Mutating a minibinder against a ureidoglycine aminohydrolase cupin protein

The starting design is a 73-residue minibinder that lays its first helix across strands and loops of its target, an (S)-ureidoglycine aminohydrolase cupin domain-containing protein from Pseudomonadota. Every structure and outcome here reflects how a prediction model sees the interface, and none comes from an experiment.

Target sequence: MTIQKFADVTTAELPSLDLPGIDALMKDFATQGTSGAPITFGMFRMSSGEPLAYDYEFDEYKLVLEGEIDVKDESGTTTTFTTGDVIQFAKGDKVVFSSASTGLAFYVAQR

Starting binder sequence: VSAEERERKARYRRILNRIRSRKRPVNYAISYYRYLIEQGRAGEAERRKLAYNEAYLEVLERREAKVQALLDQ

Along that helix, the binder's R24 lies against the target's D28 and R111, close to the latter's positive charge. Binder Y28 nestles among target L17, M26, L52 and Y54, and binder S31 also meets Y54. Binder Y32 covers the target's loop residues L19 and I22, while binder Y35 rests on target A53. From a loop, binder R41 forms a salt bridge with target E50. Each round mutates the current lead, which at first is this design.

Round 1 tries K49R, which is expected to leave binding about the same. The lysine, on the binder's second helix, has no consistent contact with the target, and arginine only grazes target P20. Keeping the charge at such a peripheral site seems to alter little, and the lead is unchanged.

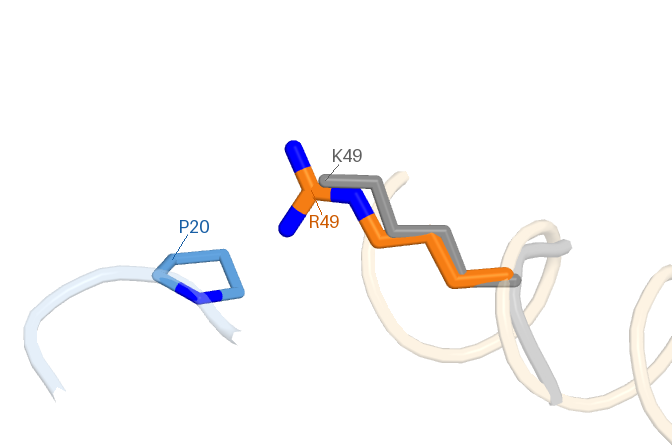
Binder mutation K49R near target P20, with the old side chain in gray, the new one in orange and target residues in blue. Dashes in these pictures mark polar contacts in a single prediction; some don't hold up in repeat predictions, and the text doesn't count them.

In round 2, Y28I is predicted to make little difference. Isoleucine still reaches target L17, M26 and Y54 but loses L52, and binder R24 slips away from target D28. The smaller hydrophobic side chain appears adequate here, but it offers no gain, so tyrosine stays.

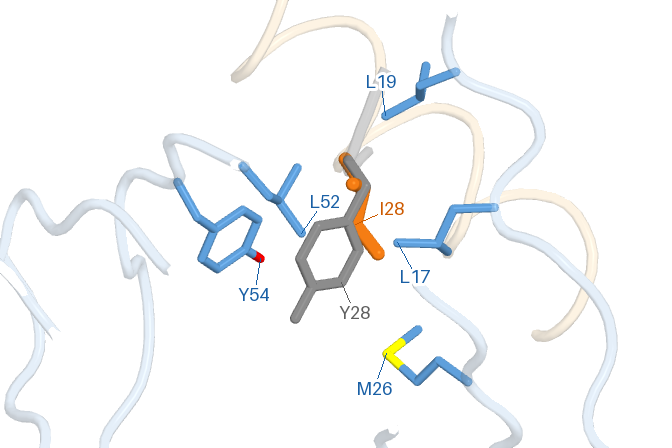
Binder mutation Y28I with target L17, L19, M26, L52 and Y54.

Round 3 brings Y35E, which is expected to hurt badly. Tyrosine rested on target A53, whereas the glutamate variant cannot be placed on the target with confidence. A likely reason is that a charged carboxylate makes a poor cover for alanine's nonpolar methyl group.

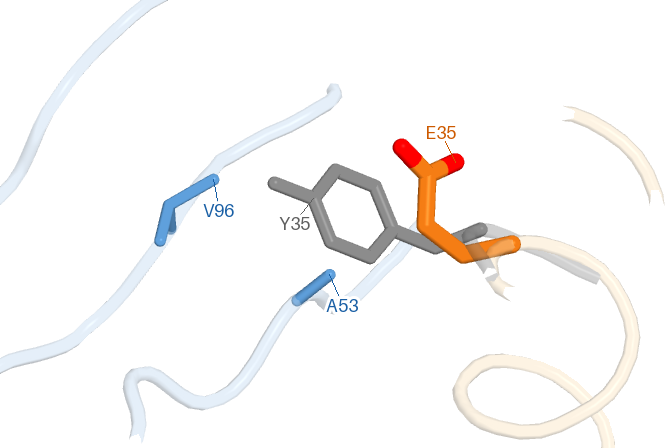
Binder mutation Y35E with target A53 and V96.

With K49Y, round 4 gives what is expected to be a weaker binder. Neither lysine nor tyrosine keeps up any contact with the target, so the contacts do not explain the drop. Since arginine was tolerated, the position may prefer a positive or flexible side chain.

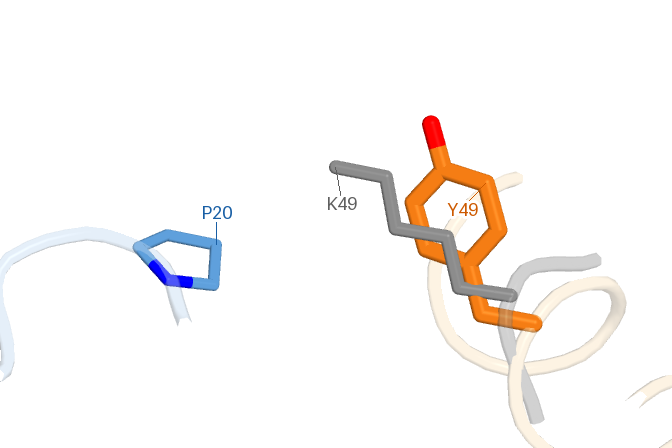
Binder mutation K49Y near target P20.

S31A, in round 5, is expected to hurt a great deal. Alanine touches target Y54 just as serine does. All that has been removed is a hydroxyl group, which suggests that serine's ability to form hydrogen bonds matters here.

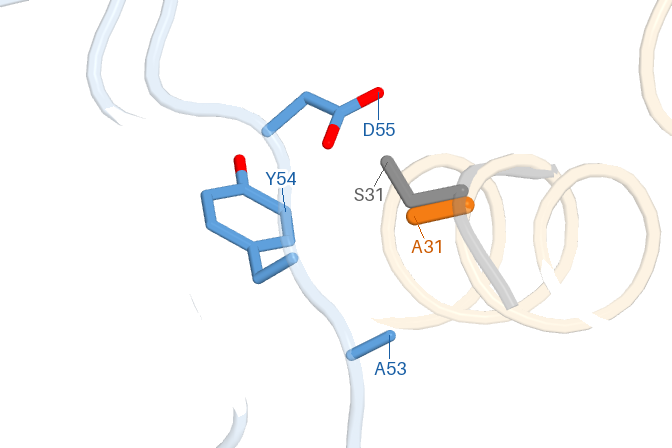
Binder mutation S31A with target A53, Y54 and D55.

Round 6 tests S31I, and the expected result is a weaker binder, though the loss is smaller than with alanine. Isoleucine keeps target Y54 and extends to A53 and D55. The added packing may partly offset the missing hydroxyl, but touching more of the target does not by itself improve a design.

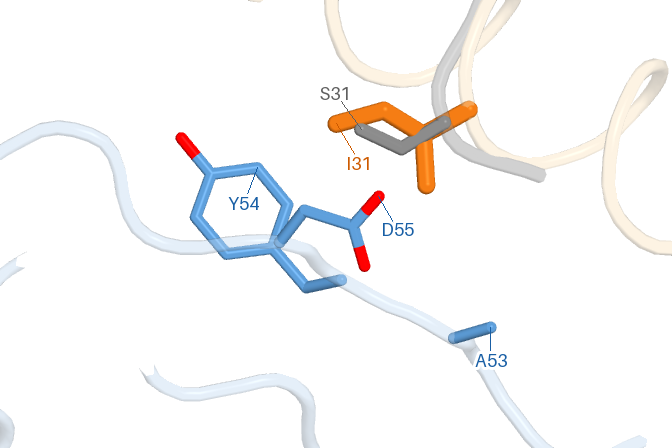
Binder mutation S31I with target A53, Y54 and D55.

The mutation in round 7, R24H, is expected to hurt. Histidine retains arginine's contacts with target D28 and R111, adds M26, and replaces the meeting of two positive charges with a hydrogen bond to R111. That all sounds favorable, so the contacts leave the loss unexplained.

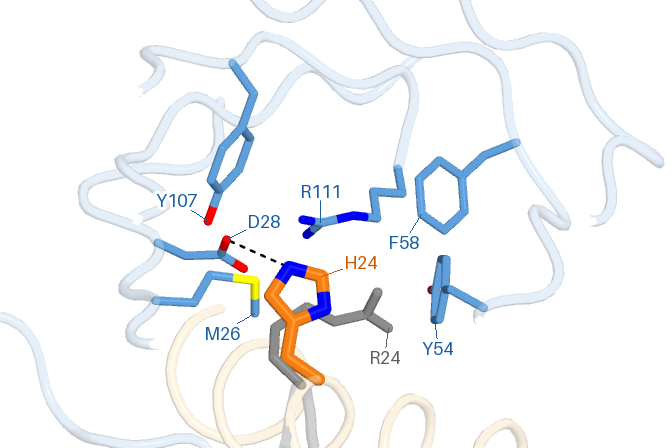
Binder mutation R24H with target M26, D28, Y54, F58, Y107 and R111.

For round 8 the mutation is S31M, predicted to weaken binding. Methionine reaches target D55 as well as the Y54 that serine touches. Small, branched and flexible nonpolar replacements have now all fallen short, consistent with a need for serine's polar tip.

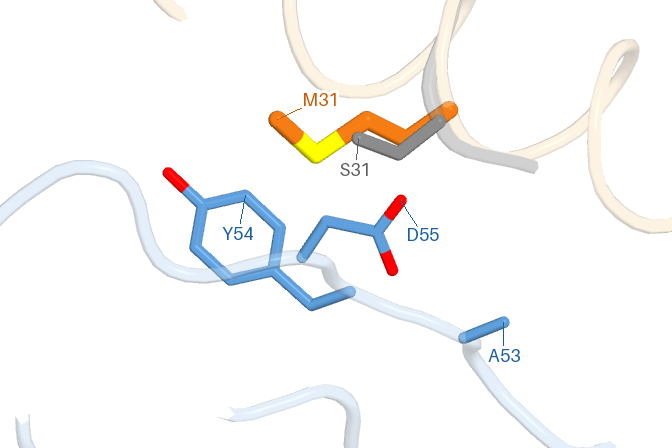
Binder mutation S31M with target A53, Y54 and D55.

Round 9 makes Y32D, which is expected to be a far weaker binder. The tyrosine ring lay over target L19 and I22, and with aspartate the model finds no reliable binding arrangement. A short, charged side chain probably cannot cover these hydrophobic residues, and it is costly to strip of water.

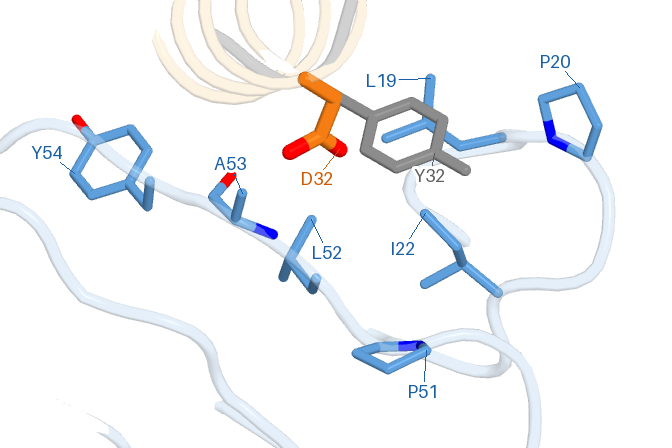
Binder mutation Y32D, laid onto the earlier design's pose, with target L19, P20, I22, P51, L52, A53 and Y54.

In round 10, Y28R is expected to hurt severely. Where tyrosine sat among target L17, M26, L52 and Y54, arginine leaves the placement of the whole binder uncertain. Putting a charge into this largely nonpolar pocket is a plausible cause.

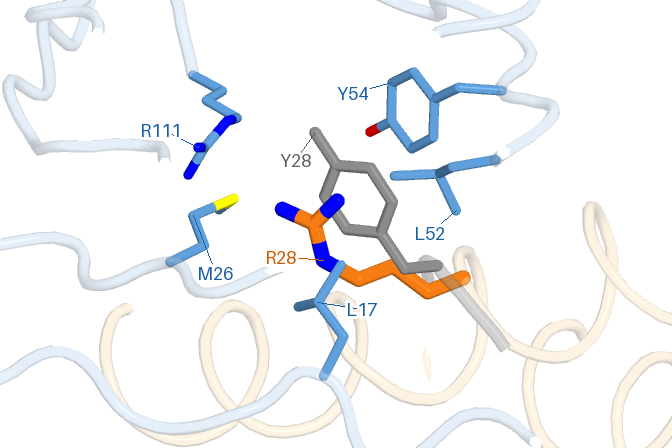
Binder mutation Y28R with target L17, M26, L52, Y54 and R111.

Y28L follows in round 11, and a much weaker binder is expected. Tyrosine's fit in the pocket again gives way to a complex that cannot be modelled with confidence. Leucine is hydrophobic and has the same atoms as the tolerated isoleucine, so the pocket seems to be sensitive to shape as well as polarity.

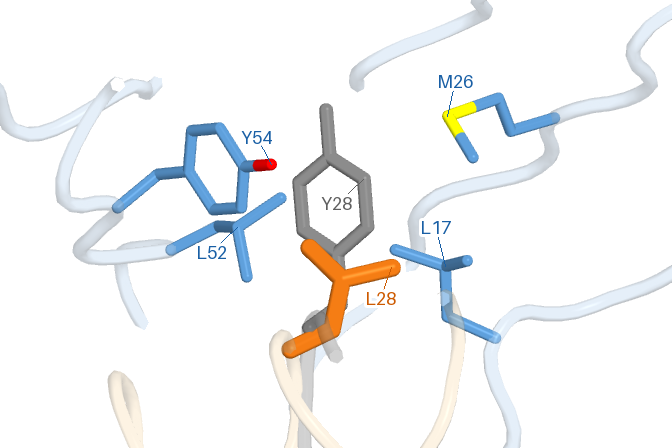
Binder mutation Y28L with target L17, M26, L52 and Y54.

Round 12 introduces R24K, which is expected to hurt. Lysine forms a salt bridge with target D28, but it loses arginine's packing against target R111 while staying near that positive charge. With histidine also falling short, the site may favor arginine's combination of long reach and a flat guanidinium group.

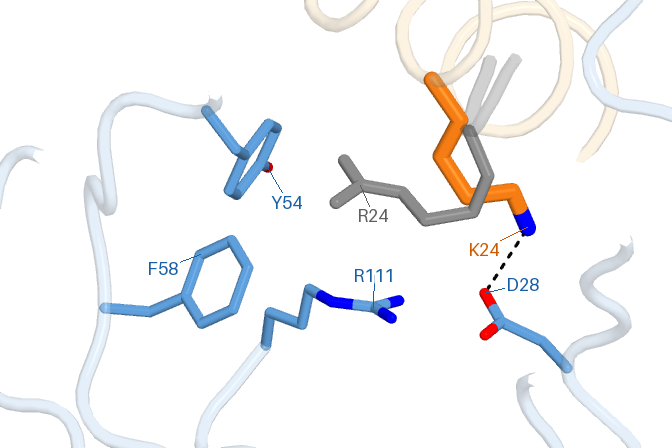
Binder mutation R24K with target D28, Y54, F58 and R111.

Y32H, the mutation in round 13, is expected to help. Histidine lies against target L19 and I22 just as tyrosine did, so the contacts do not reveal the source of the gain. Unlike aspartate, it keeps a flat, mostly uncharged ring, and its smaller size may suit this loop. The variant becomes the current lead.

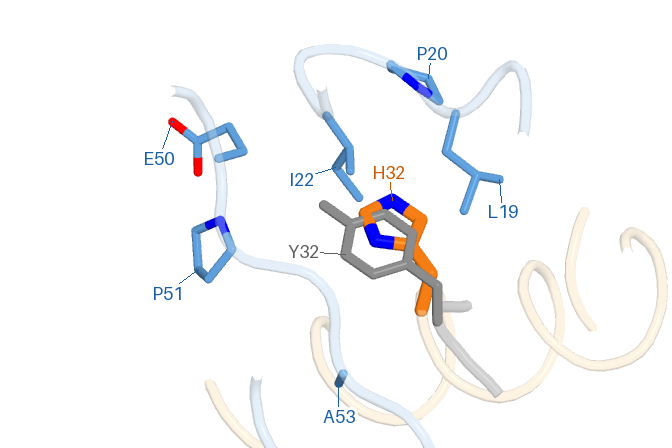
Binder mutation Y32H with target L19, P20, I22, E50, P51 and A53.

Round 14 adds N17F to that lead, giving what is expected to be a stronger binder. The asparagine, on the first helix, had no lasting contact with the target. Phenylalanine lies along the target strand made of D28, F29, A30 and T31, and its broad ring probably extends the interface by burying surface that was unused. The current lead now carries N17F/Y32H.

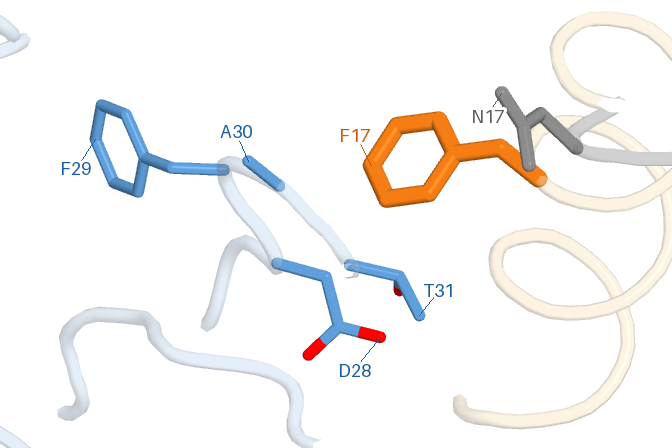
Binder mutation N17F with target D28, F29, A30 and T31.

In round 15, Y28M is expected to hurt greatly. Methionine touches the same target residues as tyrosine: L17, M26, L52 and Y54. Nearby, however, binder H32 trades target L19 for L52, and binder Y33 picks up L19. This suggests that the flexible chain seats the helix differently from the rigid ring.

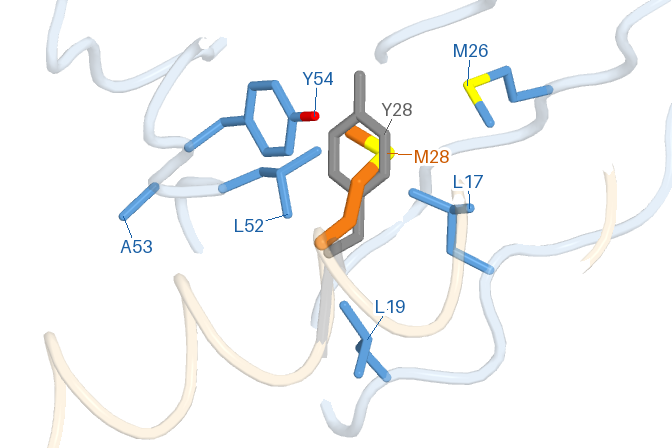
Binder mutation Y28M with target L17, L19, M26, L52, A53 and Y54.

Round 16 applies Y28I to the current lead, and this time it is expected to hurt. Isoleucine keeps tyrosine's contacts with target L17, M26, L52 and Y54, but binder H32 again gives up target L19 to binder Y33. The same mutation was roughly neutral in the starting design, so tolerance at a position can depend on the rest of the sequence.

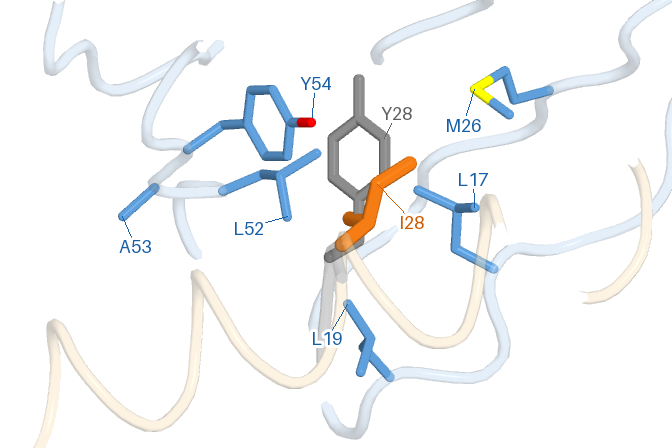
Binder mutation Y28I with target L17, L19, M26, L52, A53 and Y54.

The best design overall is N17F/Y32H. It is expected to be a far stronger binder than the starting design, and its interface is modelled with confidence.

Final binder sequence: VSAEERERKARYRRILFRIRSRKRPVNYAISHYRYLIEQGRAGEAERRKLAYNEAYLEVLERREAKVQALLDQ

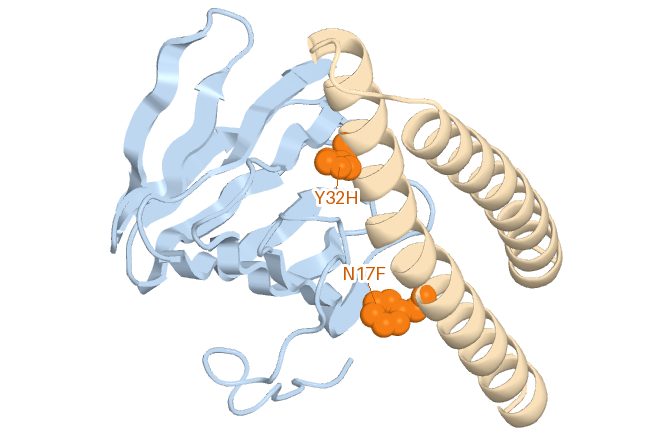
The whole final complex, with the target in pale blue, the binder in pale orange and the side chains that differ from the start as orange spheres.

For this target, the predictions favor a helix that presents a row of rings. At binder position 17, phenylalanine covers the target strand from D28 to T31. At 28, tyrosine suits the pocket of target L17, M26, L52 and Y54, with isoleucine a substitute only in the starting sequence. At 32, histidine is preferred over target L19 and I22, and at 35, tyrosine rests on target A53 and V96.

Polar side chains complete the predicted interface. In the final model, binder S31 touches target Y54 and hydrogen bonds to the backbone of target D55, which may explain its sensitivity. Binder R24 lies against target M26 and R111 and hydrogen bonds to Y54, and it is favored over lysine and histidine despite the neighboring positive charge. Binder R41 keeps its salt bridge with target E50, though its importance is untested.

The predictions argue against charged replacements at binder positions 28, 32 and 35, leucine or methionine at 28, nonpolar residues at 31, and tyrosine at 49.